The target is a RidA family protein from Hyphomicrobiales.

Target sequence: MIDRSKGVAAGRSSGSGFGNLVWAVATSDDKSLDLKGQVAAAFAKIDRVLGELGTDRRNLLSVTVFLANLDDKKAFDIEWLSWVGDNPGHWPQRMCIGATLSAGTLVEISVVAARPG

Starting minibinder sequence: GREELLAEVEAFLASVKRRAGDLLYSVAPDPGSPDARVVVAFDSPDPEDDAYFMVRFRPRGDRYEILSIKPLNEPGERGLPRLERLLSQ

Predicted complex (target, then binder):
């Protein structure tokens, strides 16, 4: 049984759940925001999707971050630390790389989380 | 409110001999609490040496008090001794 979190885009869901695993992907809907704003929007979407699928950011396993410009990595890392918090037991493995993203998109975040047992 | 919190963040940064315009920081509510958590980055010439700290502020009337200062770098990473040294002055 695959659970889905509904998105607004044709042909894809915002998240999926299968067994004890949950997947989510997010970008900001508002492309006019600066990096901090787009990151906050993407994090908020991930929080909502994880919640709908029965988990939260304390249960992250793996996170892949795509930045349109790697010069933004420092600014992203500050927002990342604010979001994941200060408990190392909640810190997922993470990869942060540069990539060409859709016009106006500064960040795209893909996560895998576990459902608590 | 937010204006008072930012004033306390500015006072903290000044107490460690840094200027707000030279630092990146992030402010967020601490979930389930009236407290605020502020991540502060202290730049170095080598980005691998940057130090990150989480400062928690608790509202007290019209002001905020620092509740805790916690380094976020892993043990053994650079940057951590720099702020600890500054705070011990």
């Amino acid at each position: 049984m695959i659970d889905r979190s509904k998105g607004v885009a044709a042909g894809r869901s915002s998240g999926s759940g299968f067994g004890n695993l949950v997947w989510a992907v997010a970008t900001s809907d508002d492309k006019s925001l600066d990096l901090k704003g787009q990151v906050a929007a993407a994090f908020a979407k991930i929080d909502r999707v994880l919640g709908e699928l029965g988990t939260d950011r304390r249960n992250l396993l793996s996170v892949t971050v795509f930045l349109a410009n790697l010069d933004d990595k420092k600014a992203f890392d500050i927002e990342w630390l604010s979001w994941v918090g200060d408990n190392p037991g909640h810190w997922p493995q993470r990869m942060c790389i540069g990539a060409t993203l859709s016009a106006g998109t500064l960040v795209e975040i893909s996560v895998v989380a576990a459902r608590p047992g | 409110g937010r204006e008072e919190l930012l004033a306390e963040v500015e006072a903290f940064l000044a107490s460690v001999k840094r200027r707000a315009g030279d630092l990146l920081y992030s402010v967020a509510p601490d979930p389930g609490s009236p407290d605020a958590r502020v991540v502060v980055a202290f730049d170095s010439p080598d980005p691998e040496d940057d130090a990150y700290f989480m400062v928690r502020f608790r509202p007290r009337g019209d002001r905020y008090e620092i509740l805790s200062i916690k380094p976020l770098n892993e043990p053994g990473e650079r940057g951590l001794p720099r702020l600890e040294r500054l705070l011990s002055q």

All structures here are computed rather than measured, so every effect on binding is a prediction.

## Candidate 1: A41W and M54K

Binder Ala41, on strand 2, rests against target Ile78, and Met54, on strand 3, against target Gly85 and Asp86. In the A41W/M54K variant, the binder's predicted hold on the target is much weaker, and the starting design is kept. No reliable bound arrangement emerges. Tryptophan may crowd Ile78, but its effect cannot be separated from that of the lysine.

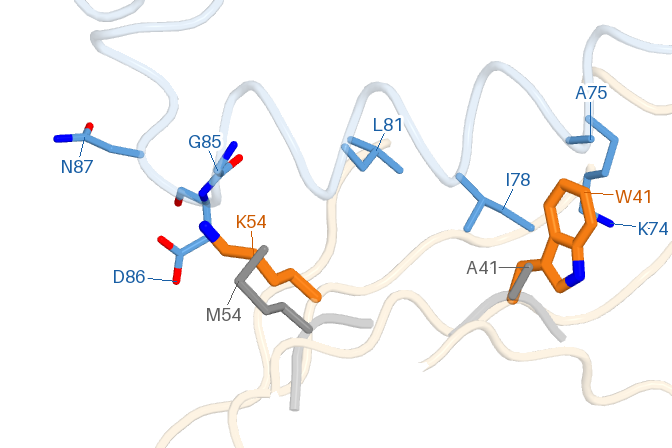
A41W and M54K overlaid on the earlier pose, with old side chains gray, new ones orange, and target residues, including Ile78, Gly85 and Asp86, blue. Dashes in these pictures mark polar contacts in a single prediction; the text goes by what most predictions agree on, which may be fewer bonds.

## Candidate 2: R37N and R56Y

Binder Arg37, on strand 2, hydrogen-bonds to the backbone of target Ser82, while Arg56, on strand 3, forms a salt bridge with target Asp86. The predicted outcome of R37N with R56Y is a loss of engagement, and both are discarded. The binder's placement becomes uncertain, perhaps because neither replacement reproduces arginine's reach and charge.

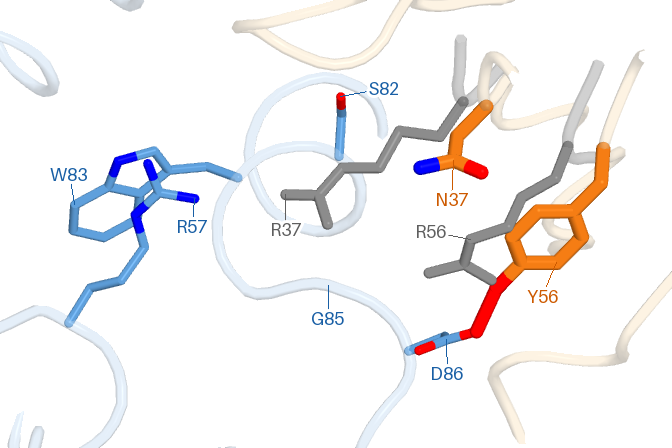
R37N and R56Y with target Arg57, Ser82 and Asp86.

## Candidate 3: K70G

Binder Lys70, on strand 4, meets target Asp86 through packing, a salt bridge and a hydrogen bond to its backbone. For the K70G variant, the computed strength of binding persists at about the same level, and lysine stays. Glycine makes no lasting contact, and binder Asp43 and Asp50 lose their salt bridges to target Lys74. Possibly in compensation, the backbone of binder Phe42 hydrogen-bonds to Lys74, and binder Tyr52 meets target Asp77.

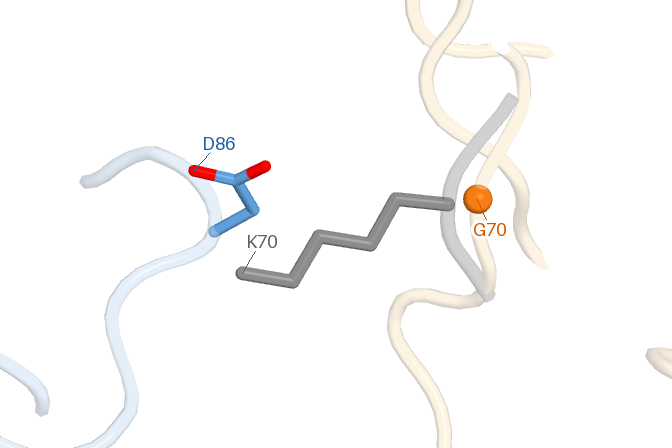
K70G beside target Asp86.

## Candidate 4: R37E

Binder Arg37 bonds to the backbone of target Ser82 but also lies near the like-charged target Arg57. When introduced into this binder, R37E greatly impairs predicted binding and is rejected. The complex cannot be modelled with confidence. Although glutamate offers a complementary charge, its carboxylate cannot donate a hydrogen bond, suggesting that the backbone contact outweighs any repulsion.

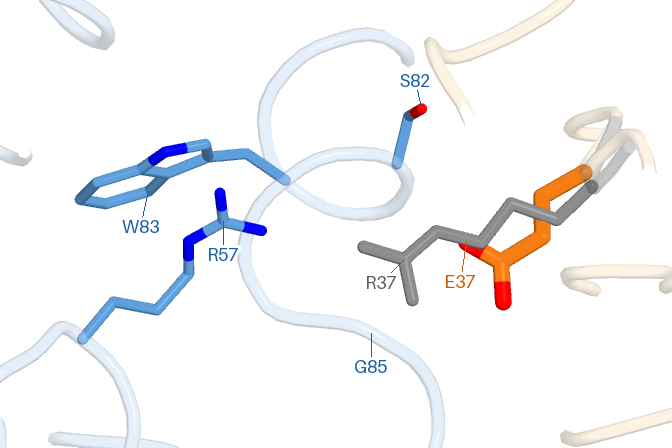
R37E overlaid on the earlier pose, with target Arg57, Ser82 and Trp83.

## Candidate 5: V39W and D50W

The binder is changed by V39W and D50W. Its Val39, on strand 2, sits among target Ile78, Leu81 and Ser82, and its loop residue Asp50 touches and pairs with target Lys74. What follows for predicted binding is impairment, so neither mutation is kept. No dependable pose results. Tryptophan may be too large for the valine's space, although the mutation at position 50 could contribute.

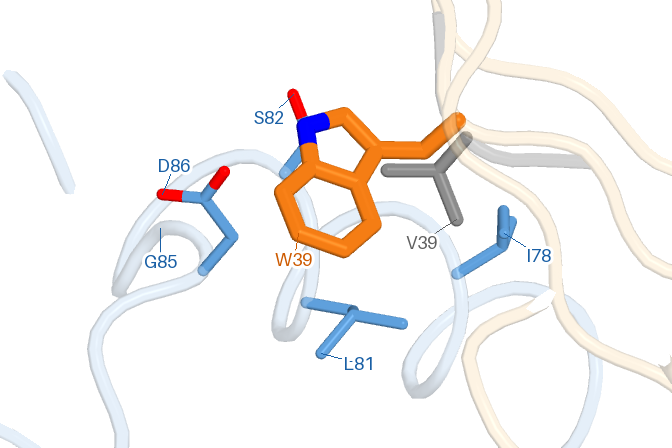
V39W with target Ile78, Leu81 and Ser82.

## Candidate 6: L24E and A28I

On binder strand 1, Leu24 lies against target Lys74 and Ile78, and Ala28 grazes target Ser82. For the modelled complex, L24E with A28I is a strongly affinity-reducing change and is dropped. The binding geometry is unresolved, so contacts cannot show whether the added charge or the added bulk is responsible.

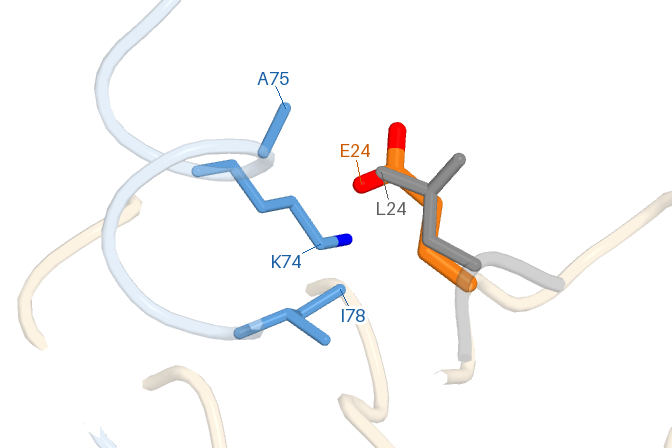
L24E with target Lys74, Ala75 and Ile78.

## Candidate 7: S26N and E77R

Binder Ser26, on strand 1, touches target Ile78 and hydrogen-bonds to target Glu79. Binder Glu77, on helix 2, has no stable target contact. In the S26N/E77R variant, the predicted hold on the target is much stronger, making this the best design so far.

Asn26 both hydrogen-bonds to and lies against target Glu79 and Ser82, while Arg77 still has no regular partner. Binder Arg37 gains packing with Ser82, and binder Tyr52 leaves Ile78. The amide's wider bonding or the more positive net charge could help, but this pair does not distinguish them.

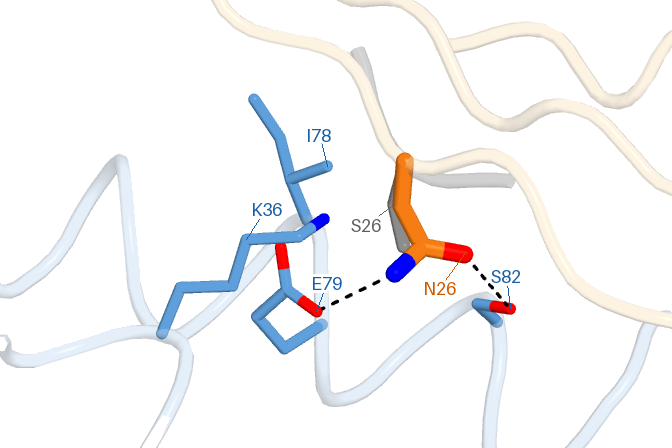
S26N with target Ile78, Glu79 and Ser82.

## Candidate 8: L72I

Leu72, in a binder loop, contacts target Leu81 and Asp86. The computed outcome of L72I is a loss of engagement, and leucine is retained. Isoleucine keeps Leu81 but exchanges Asp86 for target Trp91. Binder Arg37 trades its packing with target Ser82 for a hydrogen bond to the backbone of target Trp83. Branching closer to the main chain appears to fit position 72 less well.

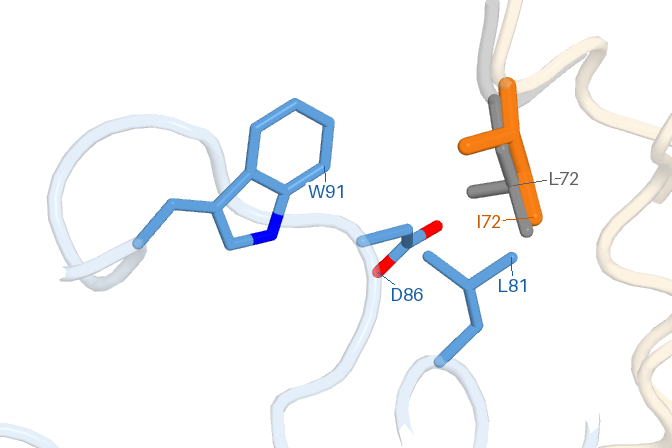
L72I with target Leu81, Asp86 and Trp91.

## Candidate 9: L24D

Binder Leu24 now lies against target Lys74, Ala75 and Ile78. For the L24D variant, the predicted strength of binding grows, and the mutation is carried forward. Asp24 touches only Ile78, and binder Asn26 and Arg37 lose their packing with target Ser82, so the contacts do not explain the gain. A negative charge near Lys74 may help, although no salt bridge appears. If so, the earlier loss with L24E could reflect glutamate's extra length or the accompanying A28I.

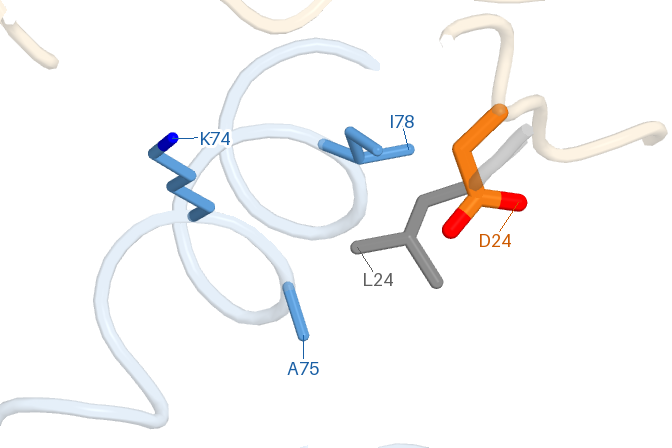
L24D with target Lys74, Ala75 and Ile78.

## Candidate 10: N26S and L67A

Binder Asn26 hydrogen-bonds to target Glu79 and Ser82 and rests against the former. Binder Leu67, on strand 4, makes no consistent target contact. Introduced together, N26S and L67A improve predicted binding, giving the best design so far. The restored serine keeps only the Glu79 bond, and Ala67 gains no contact, leaving the improvement unexplained at the interface. Asn26 is apparently dispensable in this background.

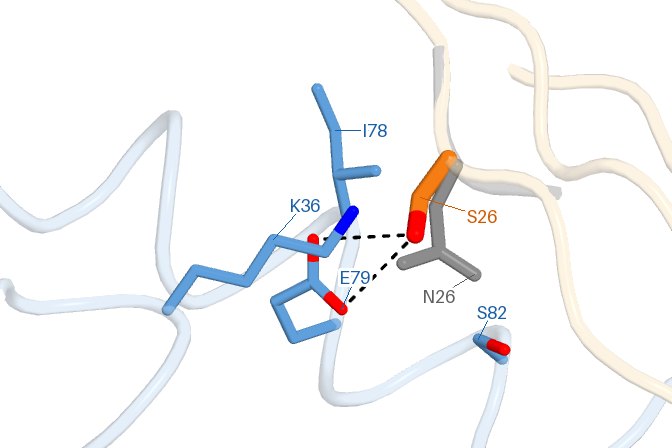
N26S with target Glu79 and Ser82.

## Candidate 11: V9G and M54R

The binder is changed by V9G and M54R. Its Val9, on helix 1, has no lasting target contact, whereas its Met54 covers target Gly85 and Asp86. What follows is severe impairment of computed binding, and both mutations are discarded. No trustworthy pose is found. Glycine may destabilize the helix, and arginine, like lysine earlier, may be a poor substitute for methionine's nonpolar packing.

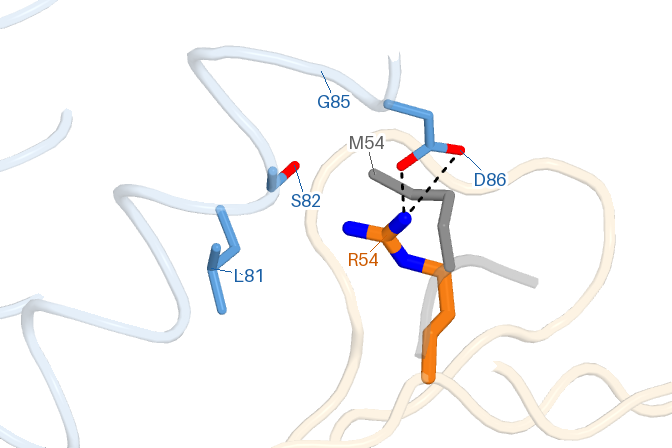
M54R with target Leu81, Gly85 and Asp86.

## Candidate 12: R37A and A41I

Binder Arg37 now hydrogen-bonds to the backbones of target Ser82 and Trp83, and binder Ala41 still meets target Ile78. For the complex, R37A with A41I is predicted to reduce affinity sharply and is not adopted. The binder cannot be placed reliably. Alanine cannot supply arginine's hydrogen bonds, and isoleucine may crowd Ile78, so either could account for the loss.

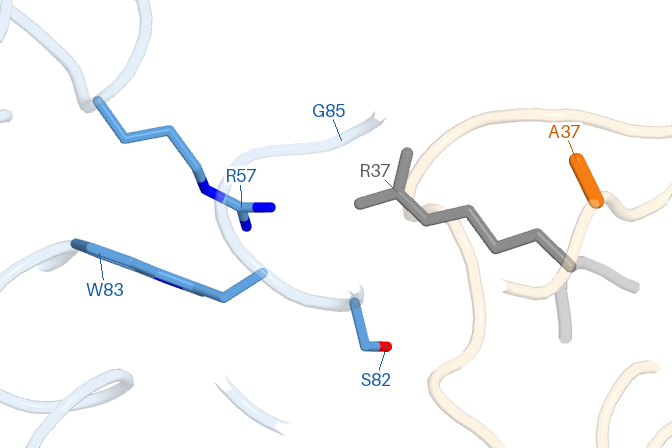
R37A overlaid on the earlier pose, with target Arg57, Ser82 and Trp83.

## Candidate 13: R37V and V39E

Along binder strand 2, Arg37 bonds to the target backbone and Val39 nestles among target Ile78, Leu81 and Ser82. In the R37V/V39E variant, the modelled hold is much weaker, and neither mutation is kept. The arrangement of the complex is uncertain. Plausible causes are the loss of arginine's hydrogen bonds and the cost of placing a carboxylate against a largely hydrophobic patch.

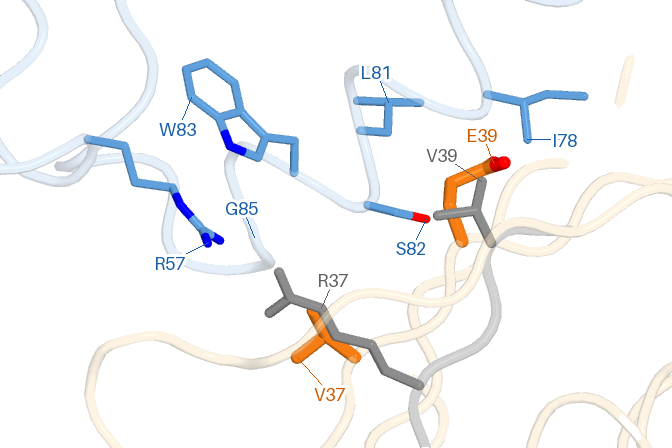
R37V and V39E with target Ile78, Leu81, Ser82 and Trp83.

## Candidate 14: D50E and Y52L

Binder Asp50 forms a salt bridge with target Lys74, and Tyr52, on binder strand 3, leans on target Leu81. The predicted outcome of D50E with Y52L is a large loss of engagement, and the pair is rejected.

Glu50 finds no stable partner, and Leu52 only brushes Leu81. Binder Pro47 loses packing with Lys74, as do binder Lys70 and Leu72 with target Asp86, while binder Ser26 gains contacts with target Ile78, Glu79 and Ser82. The sheet may be shifting toward strand 1 at the expense of its opposite edge.

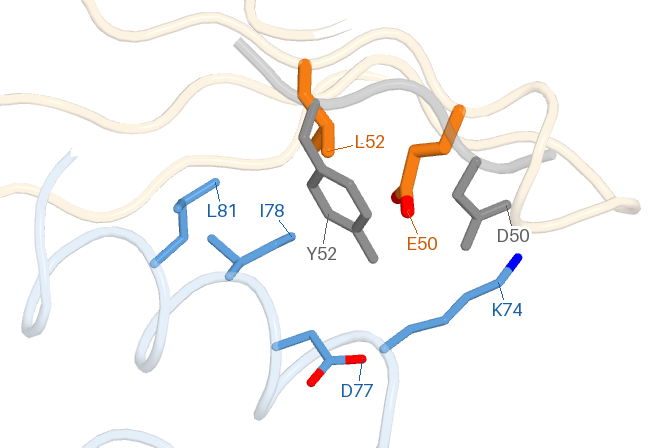
D50E and Y52L with target Lys74, Asp77 and Leu81.

## Candidate 15: V39M

Binder Val39 fits against Ile78, Leu81 and Ser82 on the target helix. For the V39M variant, the computed strength of binding shrinks greatly, so valine stays. Methionine reaches the same residues, but binder Ala41 loses Ile78 and binder Leu72 loses Leu81. The longer side chain probably props the surfaces apart, suggesting that size matters here as well as hydrophobicity.

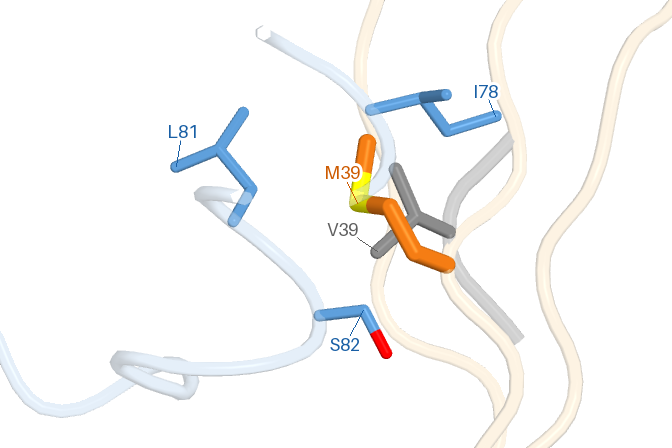
V39M with target Ile78, Leu81 and Ser82.

## Candidate 16: S26H and D50Q

Binder Ser26 hydrogen-bonds to target Glu79, and binder Asp50 pairs with target Lys74. When introduced together, S26H and D50Q have essentially no effect on predicted binding and are not carried forward. His26 packs and hydrogen-bonds with target Glu79 and Ser82, while Gln50 touches Lys74 without a salt bridge. A gain and a loss may cancel, or both may be small.

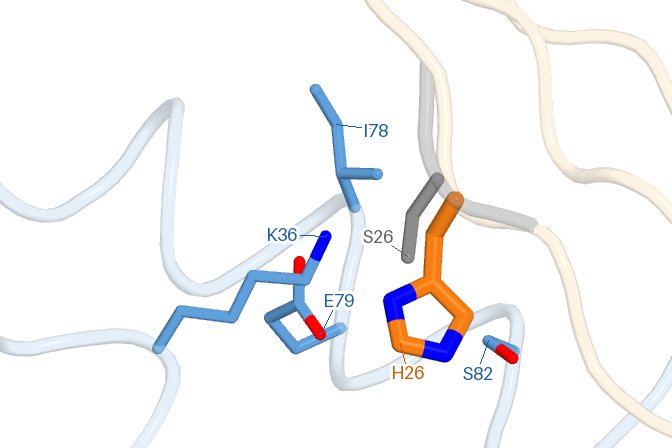
S26H with target Glu79 and Ser82.

## Candidate 17: A28Q and Y52M

The binder is changed by A28Q and Y52M, where its Ala28 lightly touches target Ser82 and its Tyr52 rests on target Leu81. What follows is a large predicted impairment, and both are dropped. Gln28 contacts target Ser82 and Trp83, and binder Ser26 gains packing with target Ile78 and Glu79. However, Met52 scarcely reaches Leu81, and binder Lys70 and Leu72 lose packing with target Asp86. The resemblance to candidate 14 implicates the loss of tyrosine, although it is never replaced alone.

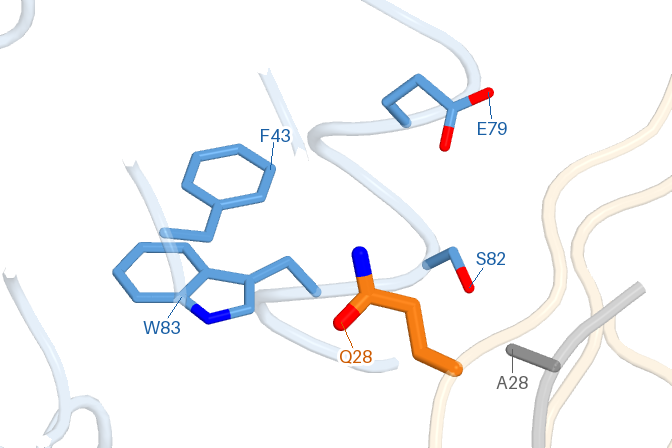
A28Q with target Glu79, Ser82 and Trp83.

## Final design and target preferences

The best design overall is candidate 10, which carries L24D, L67A and E77R and has serine restored at position 26. Its interface is modelled with confidence, and its predicted binding is far better than that of the starting design.

Final sequence: GREELLAEVEAFLASVKRRAGDLDYSVAPDPGSPDARVVVAFDSPDPEDDAYFMVRFRPRGDRYEIASIKPLNEPGRRGLPRLERLLSQ

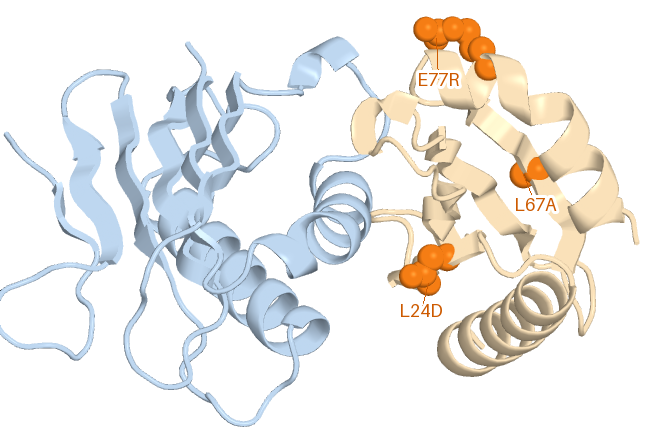
The final complex, with the target pale blue, the binder pale orange and side chains that differ from the start as orange spheres.

The predictions favor a binder sheet that lies close against target Ile78, Leu81 and Ser82. The preferred center is a compact hydrophobic valine at binder position 39, supported by leucine rather than isoleucine at 72. Paired mutations also suggest, less firmly, a small residue at 41, an aromatic ring at 52 and an uncharged methionine at 54.

Around this center, the models favor arginine at binder position 37, bonding to the target backbone despite the nearby positive charge. Aspartate is preferred to leucine at 24, and position 26 appears to accept several hydrogen-bonding partners for target Glu79. Binder Asp50 pairs with target Lys74, and binder Arg56 and Lys70 with target Asp86, although some variants lose the bridge from 50 or 70 at little predicted net cost.

The changes to avoid, on these predictions, are removing binder Arg37, enlarging Val39, and probably adding bulk at 41, adding charge at 39 or 54, or replacing Tyr52 with a nonaromatic residue.